# Mutations at the interface of an antibody Fv with thioredoxin

Target, thioredoxin: MRIEILGTGCPKCKKLEENAVKAVEELEHVEVVKVEDMDKILSYGVMMTPALAIDGKVVSSGKVADVEEIEKLIERAKKWGRGRN

Starting Fv, with heavy (HC) and light (LC) chains each numbered sequentially: VH: EVQLQESGPSLVKPSQTLSLTCSVTGDSVTSWAYSWIRKFPGNKLEYMGYISLSDNTYYHPSLKSRISITRDTSKNQYYLQLNSVTTEDTATYYCARPPEIYWGQGTSVTVSS VL: DIVLTQSPATLSVTPGDSVSLSCRASQSVDIMLHWYQQKSHESPRLLIKYATQRVSGIPSRFSGSGSGTDFTLSINSVETEDFGMYFCQQLASNPFTFGGGTKLEIK

Backbone model:
């Protein structure tokens, strides 16, 4: 599972990254990566940063999702993998 | 080098479906978003819509009922389908990669009886 | 939809003149504004992205300024190859609308 933080390094983007790292702290096989190139960020269809994508799918945008919200988004994304694999 | 090339019919009759192909070379059709843009007679540009790198689509609201953008990863192509065309859909159609730094050469489409 | 109003519609100049082209948005687009040049029988060419960032390979006589609702493309000392259409585009809100264009023509 790949969690992508979409943003150009603003304070909100850094906070979202911190929350994501904390949300996956107890999980295995989950990586958190940053996407900071605005041209690439636009290819996700994102209108506002910061945004969060899980396995390429945008699941939050224009806000700093907290740790609990990110945990819920990860649990929803696990259902995608089960249905596709 | 990234290149985009439009292909399809140059003449379509009213009420038919316009179908265009964009062939992408030098880049993967899954690594970026790809868009369709058209230029009307009189130099007016319209952003028709795009397909995101994860297959989500956004369409101009005025076209939403009759437009479809799709892609085929095995051919490295993406497509425009515009249903129920009228003479007002006569335009030059461009495929492009956001933030629209790469453009196809454009293909002229006339809608006429 | 965000409406972009470009002015003037036509600008007639002599090579060597310096010019400014205006793009005004109906609501704030922050810095999410691009400028394009389109010459006859060519595809649009991106000049300036994100209001002020000149694209690699674009001559330094082109510059962009502004944020929010008021944007300017400046061409310092127009050259003969600069004549054509100029469009602004906003990328802050779908649909990513274009302005009506400014035609830069020889006087």
């Amino acid at each position: 599972m790949r969690i992508e933080i979409l943003g150009t390094g603003c304070p909100k983007c850094k906070k979202l990254e911190e929350n994501a790292v904390k949300a996956v702290e107890e999980l295995e096989h989950v990586e958190v990566v940053k996407v900071e190139d605005m041209d690439k960020i636009l290819s996700y269809g994102v209108m506002m940063t910061p945004a969060l994508a899980i396995d390429g799918k945008v699941v939050s945008s224009g806000k700093v999702a907290d740790v609990e919200e990110i945990e819920k988004l990860i649990e929803r994304a696990k259902k995608w993998g089960r249905g596709r694999n | 080098e990234v290149q985009l090339q439009e292909s399809g019919p140059s003449l379509v009759k009213p009420s038919q479906t316009l179908s265009l192909t964009c062939s992408v070379t030098g880049d993967s059709v899954t690594s970026w978003a790809y868009s369709w843009i058209r230029k009307f007679p009189g130099n007016k540009l319209e952003y028709m819509g795009y397909i995101s790198l994860s297959d989500n689509t956004y369409y101009h609201p005025s076209l939403k009922s009759r437009i479809s953008i799709t892609r085929d990863t095995s051919k490295n192509q993406y497509y425009l389908q515009l249903n129920s065309v009228t003479t007002e859909d006569t335009a030059t159609y461009y495929c492009a990669r956001p933030p629209e730094i790469y453009w196809g050469q454009g293909t002229s489409v006339t809608v006429s009886s | 939809d965000i409406v972009l109003t470009q002015s003037p519609a036509t600008l007639s100049v002599t090579p060597g003149d310096s010019v400014s082209l205006s793009c005004r948005a109906s609501q704030s687009v922050d810095i999410m504004l691009h400028w394009y040049q389109q010459k006859s029988h060519e595809s649009p060419r991106l000049l300036i992205k994100y209001a002020t960032q000149r694209v690699s390979g674009i001559p330094s006589r082109f510059s962009g300024s502004g944020s929010g609702t008021d944007f300017t493309l400046s061409i310092n000392s127009v050259e003969t190859e600069d004549f054509g259409m100029y469009f602004c585009q906003q990328l802050a809100s779908n649909p990513f609308t274009f302005g009506g264009g400014t035609k830069l023509e020889i006087k």

All structures and binding outcomes here were predicted computationally, and none was measured.

## CDR-H1 and CDR-L2 around target Asp39

HC Trp32Phe replaced an indole that lay against target Asp39 and Lys40. This CDR-H1 mutation greatly weakened predicted binding, and the starting Fv remained the running best. No reliable pose emerged, but the smaller ring may have covered these two residues too poorly.

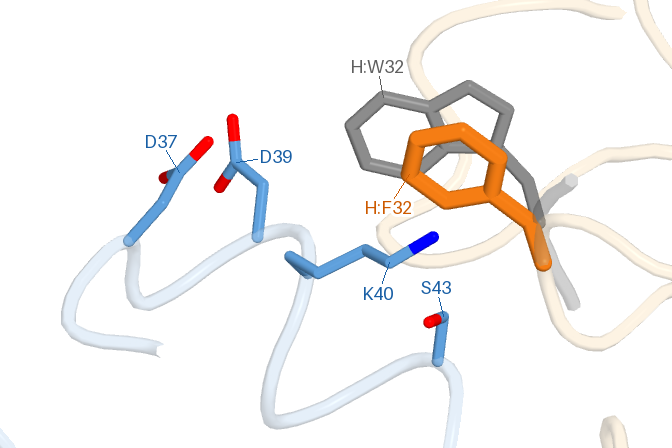
HC Trp32Phe near target Asp39 and Lys40, with the old side chain gray, the new one orange and target residues blue. These views use one predicted model apiece and draw its polar contacts as dashes; the text goes by what most predictions agree on, which may be fewer bonds.

LC Tyr50Val removed a ring that packed against target Met38 and Leu42 while hydrogen bonding to Asp39. As a result, predicted affinity decreased sharply. The complex could not be modelled with confidence; valine probably lacked both the reach and the polar group that the site favored.

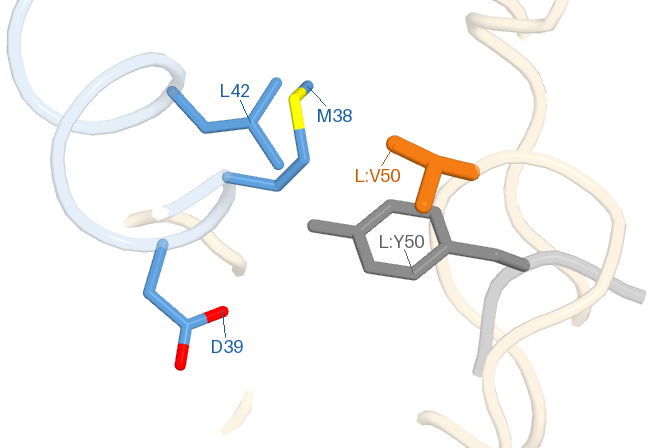
LC Tyr50Val beside target Met38, Asp39 and Leu42.

HC Trp32Phe + LC Tyr50Phe changed both of these aromatic neighbors of target Asp39. The mutant was predicted to perform far worse than the running best, and its placement was uncertain. Because HC Trp32Phe had been very costly alone, the result did not establish the value of the tyrosine hydroxyl.

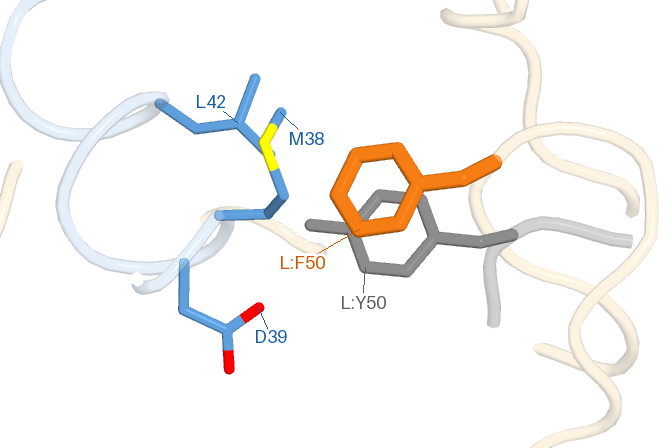
LC Tyr50Phe with target Met38, Asp39 and Leu42.

## CDR-H2, CDR-H3 and the light-chain loops

HC Ser52Thr + HC Tyr58Phe altered a serine that grazed target Ser43, Tyr44 and Gly45, and a tyrosine with no lasting contact. Predicted binding rose greatly, making this the running best. HC Thr52 packed against target Tyr44, HC Phe58 brushed Gly45, and HC Leu53 reached Gly56, although HC Tyr50 lost its packing with Gly45. Threonine's extra methyl plausibly suited the target's aromatic ring, but neither mutation was tested alone.

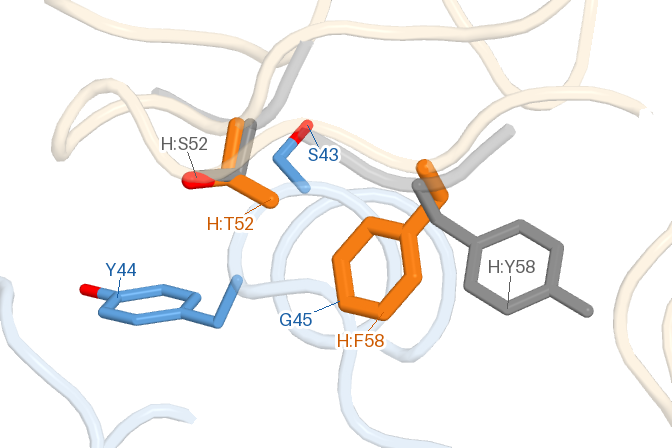
HC Ser52Thr + HC Tyr58Phe near target Ser43, Tyr44 and Gly45.

HC Pro99Val + LC Tyr50Leu + LC Phe96Tyr changed the proline against target Asp39 and Leu42, the tyrosine bonded to Asp39's side chain and backbone, and the phenylalanine against Met47. Against the running best, the mutant lost heavily on predicted affinity. It had no dependable pose. Leucine could not supply the tyrosine's hydrogen bonds, though any of the three mutations may have contributed.

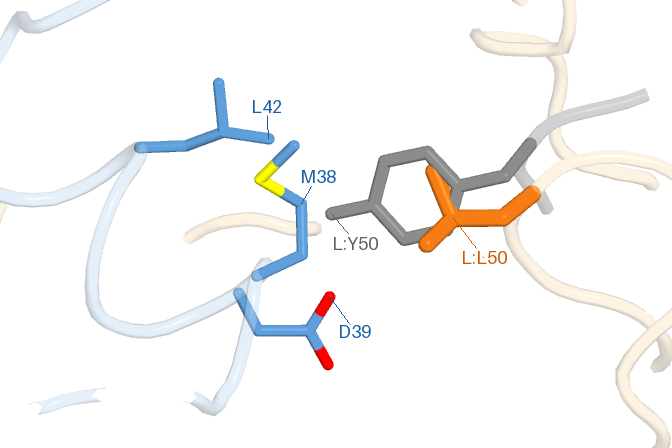
LC Tyr50Leu beside target Met38, Asp39 and Leu42.

LC Ala92Ile enlarged a residue in marginal contact with target Met47. This CDR-L3 mutation weakened predicted binding. Isoleucine still only skimmed the methionine, so its bulk apparently bought no useful packing. HC Tyr50 regained target Gly45, and the contacts did not explain the decline.

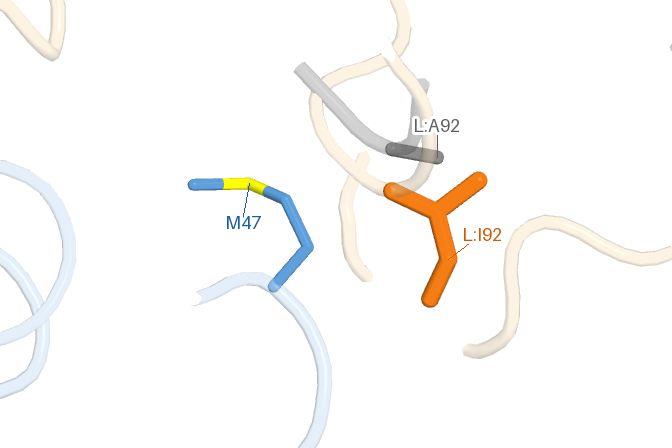
LC Ala92Ile near target Met47.

HC Ser31Trp + LC Tyr50Lys + LC Ser93Tyr replaced a serine whose backbone bonded to target Lys40, the tyrosine at Met38, Asp39 and Leu42, and a serine grazing Met47. As a result, computed affinity decreased steeply, and no convincing pose was found. Lysine might have paired with target Asp39, but any such benefit seemed outweighed by losing the ring or adding bulk elsewhere.

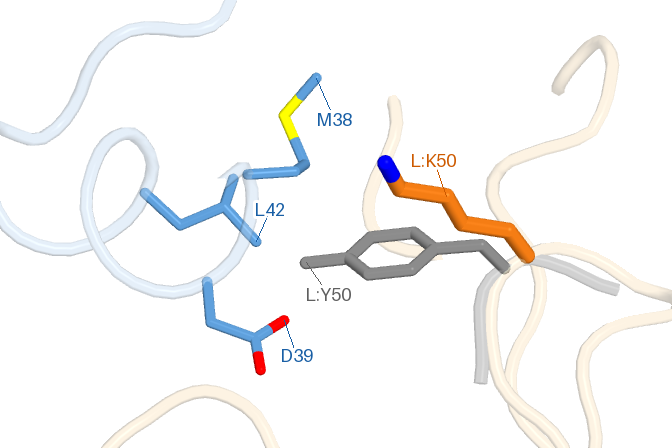
LC Tyr50Lys, superimposed on the earlier design's pose, with target Met38, Asp39 and Leu42.

HC Pro98Val exchanged a proline that lightly touched target Asp39. The mutant was predicted to perform better than the running best and replaced it. Valine made glancing contact with target Asp39, Leu42 and Ser43, while HC Phe58 settled against Gly45 and LC Met32 against Met38. Releasing proline's backbone constraint may have let the surrounding loops fit more closely.

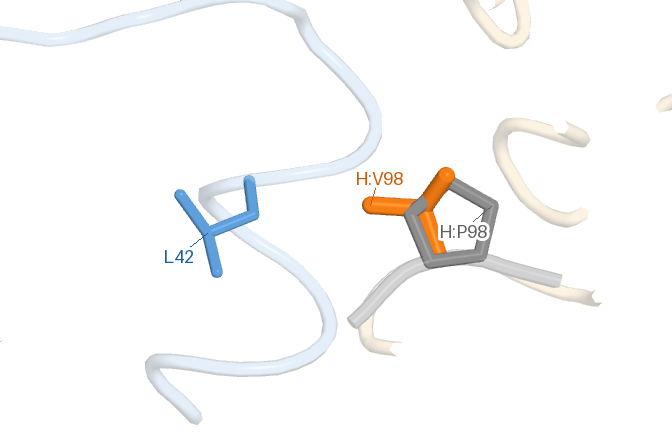
HC Pro98Val beside target Leu42.

## The loops around target Leu42, Ser43 and Tyr44

HC Ala33Gly + HC Ser54Gly + HC Asp55Gly removed three side chains. The alanine had packed against target Ser43 and bonded to it through its backbone, the serine had brushed Gly56 and Lys57, and the aspartate had made no persistent contact. Predicted binding rose, and all three mutations were carried forward.

HC Gly33 kept the hydrogen bond, and the HC Gly54 backbone formed one with target Lys57. HC Val98 now packed against target Leu42 and bonded through its backbone to Ser43. Small, flexible glycines probably let the main chain approach the target, although their individual effects were not separated.

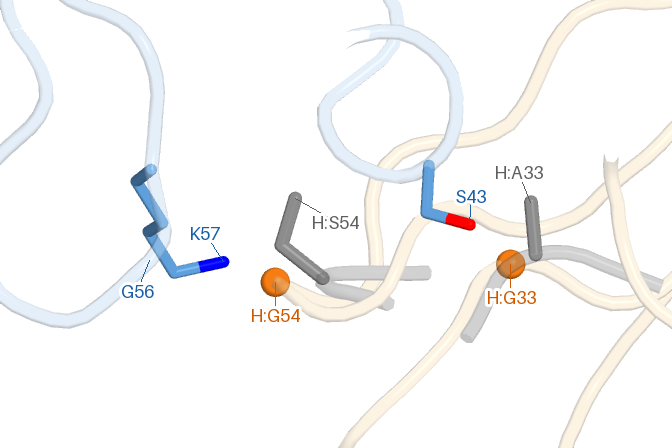
HC Ser54Gly + HC Ala33Gly with target Ser43, Gly56 and Lys57.

HC Phe58Leu + HC Val98Ile + LC Tyr50Trp changed the ring against target Gly45, the valine at Leu42 and Ser43, and the tyrosine at Met38, Asp39 and Leu42. The mutant lost to the running best on predicted affinity. Isoleucine preserved valine's contacts, and tryptophan kept tyrosine's except the bond to the Asp39 backbone. However, HC Leu58 disengaged, HC Gly54 lost target Lys57, and HC Pro99 and LC Met32 no longer packed against Leu42. The cost may therefore have been spread across the interface.

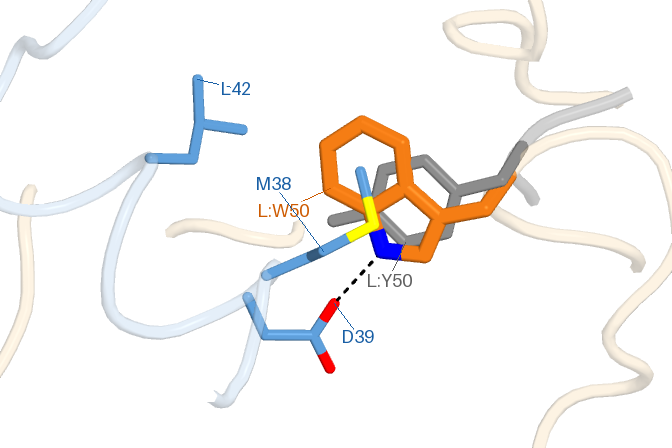
LC Tyr50Trp near target Met38, Asp39 and Leu42.

HC Gly33Asn + HC Thr52Leu + HC Gly54Ala enlarged residues that contacted target Ser43, Tyr44 and Lys57, respectively. These CDR-H1 and CDR-H2 mutations greatly weakened predicted binding. With no reliable pose the cause remained open, though larger side chains might have obstructed the close backbone approach.

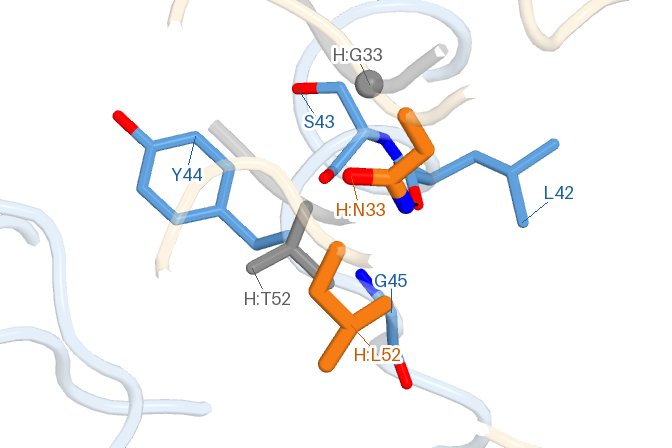
HC Thr52Leu + HC Gly33Asn beside target Leu42, Ser43, Tyr44 and Gly45.

LC Leu91Ser shortened a side chain that skimmed target Leu42 and Met47. Predicted affinity roughly held, and the mutation was not retained. Serine packed against target Leu42, LC Lys49 packed against Asp39, and LC Tyr50 bonded to the Met38 backbone. These gains apparently offset the packing lost by HC Phe58 at target Gly45 and by HC Pro99 and LC Met32 at Leu42.

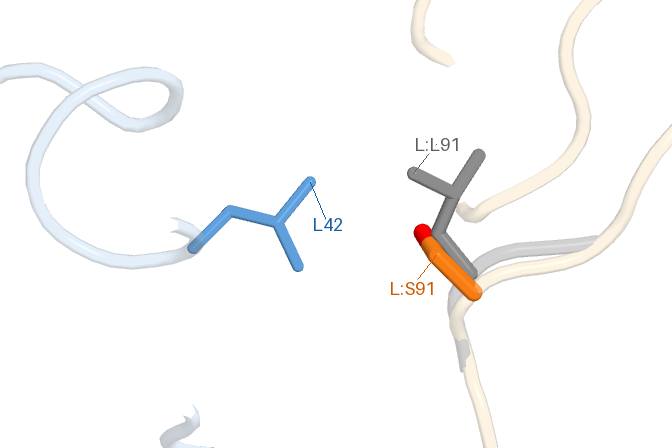
LC Leu91Ser near target Leu42.

HC Thr52Trp + LC Tyr50Ala + LC Leu91Val replaced the threonine against target Tyr44, the tyrosine bonded to Asp39, and the leucine near Leu42 and Met47. The mutant was predicted to perform far worse than the running best. Tryptophan spread across target Ser43, Tyr44 and Gly45, but neighboring HC contacts with Gly45 and Lys57 disappeared. LC Ala50 had no stable partner, and LC Val91 only grazed target Met47. The broader tryptophan packing probably could not repay these losses.

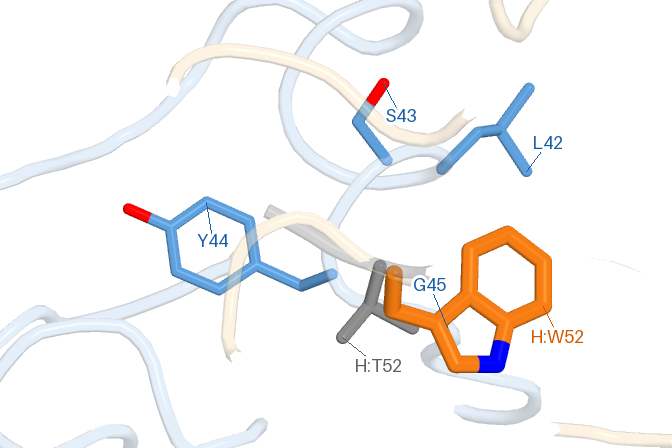
HC Thr52Trp with target Leu42, Ser43, Tyr44 and Gly45.

HC Ser31Ile + HC Leu53Arg changed the serine bonded to target Lys40 and a leucine resting against Ser43, Tyr44 and Gly56. Given this pair, predicted binding dropped sharply. Isoleucine lost the hydrogen bond. Arginine retained the main-chain bond with target Ser43 but packed only against Tyr44. Branching at HC 31 may have shifted the backbone, and a long, charged side chain may have fitted HC 53 poorly.

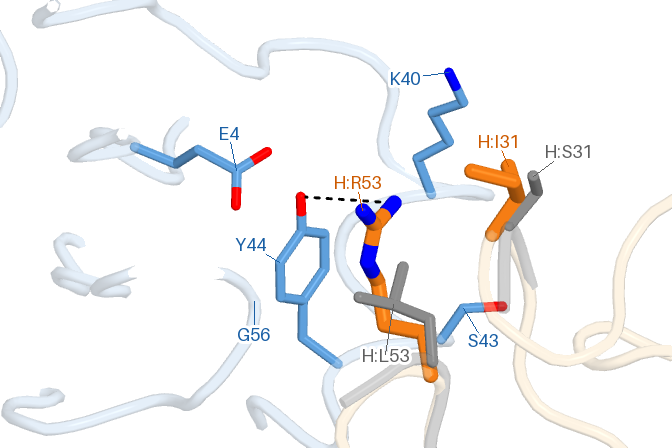
HC Leu53Arg + HC Ser31Ile near target Lys40, Ser43, Tyr44 and Gly56.

HC Gly33Arg + HC Val98Asn + LC Tyr50Asn altered the glycine bonded to target Ser43, the valine at Leu42 and Ser43, and the tyrosine at Met38, Asp39 and Leu42. Against the running best, the mutant lost on predicted affinity by a wide margin. Both new HC residues bonded to target Ser43, and arginine also bonded to the Leu42 backbone. LC Asn50 made no sustained contact, however, and packing was lost at target Leu42 and Gly45. Polar contacts seemed a poor substitute for nonpolar coverage.

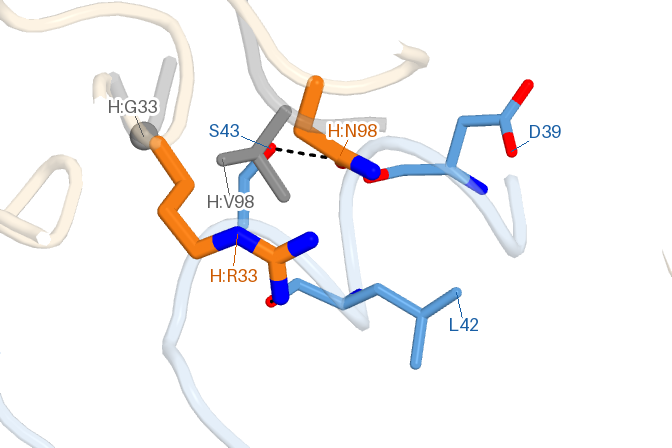
HC Val98Asn + HC Gly33Arg beside target Asp39, Leu42 and Ser43.

## The whole interface

The best design carried HC Ala33Gly + Ser52Thr + Ser54Gly + Asp55Gly + Tyr58Phe + Pro98Val, with LC unchanged. Its interface was confidently modelled, and it was predicted to bind far better than the starting Fv.

Final sequence: VH: EVQLQESGPSLVKPSQTLSLTCSVTGDSVTSWGYSWIRKFPGNKLEYMGYITLGGNTFYHPSLKSRISITRDTSKNQYYLQLNSVTTEDTATYYCARVPEIYWGQGTSVTVSS VL: DIVLTQSPATLSVTPGDSVSLSCRASQSVDIMLHWYQQKSHESPRLLIKYATQRVSGIPSRFSGSGSGTDFTLSINSVETEDFGMYFCQQLASNPFTFGGGTKLEIK

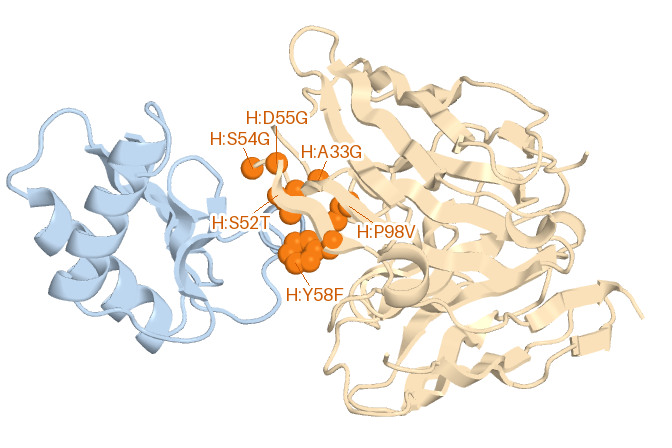
The final complex, with the target pale blue, the binder pale orange and side chains that differ from the start as orange spheres.

The predictions favored aromatic residues around target Met38 to Leu42: tryptophan at HC 32 and a hydrogen-bonding tyrosine at LC 50. Every mutant lacking either fared worse, although most carried other mutations. LC Lys49 supplied a salt bridge to target Asp39, while nonpolar HC Val98, HC Pro99 and LC Met32 covered Leu42, and LC Phe96 covered Met47.

Along target Ser43 to Gly45, Gly56 and Lys57, the favored combination paired backbone hydrogen bonds from HC Gly33, Leu53 and Gly54 with packing by HC Tyr50, Thr52, Leu53 and Phe58. A small serine at HC 31 kept its backbone bond to target Lys40. The predictions argued against shrinking HC Trp32 or LC Tyr50 and against isoleucine at LC 92. On the weaker evidence of combined mutations, they also disfavored bulk at HC 31, 33, 52 and 54, and polar or charged replacements at HC 53 and 98.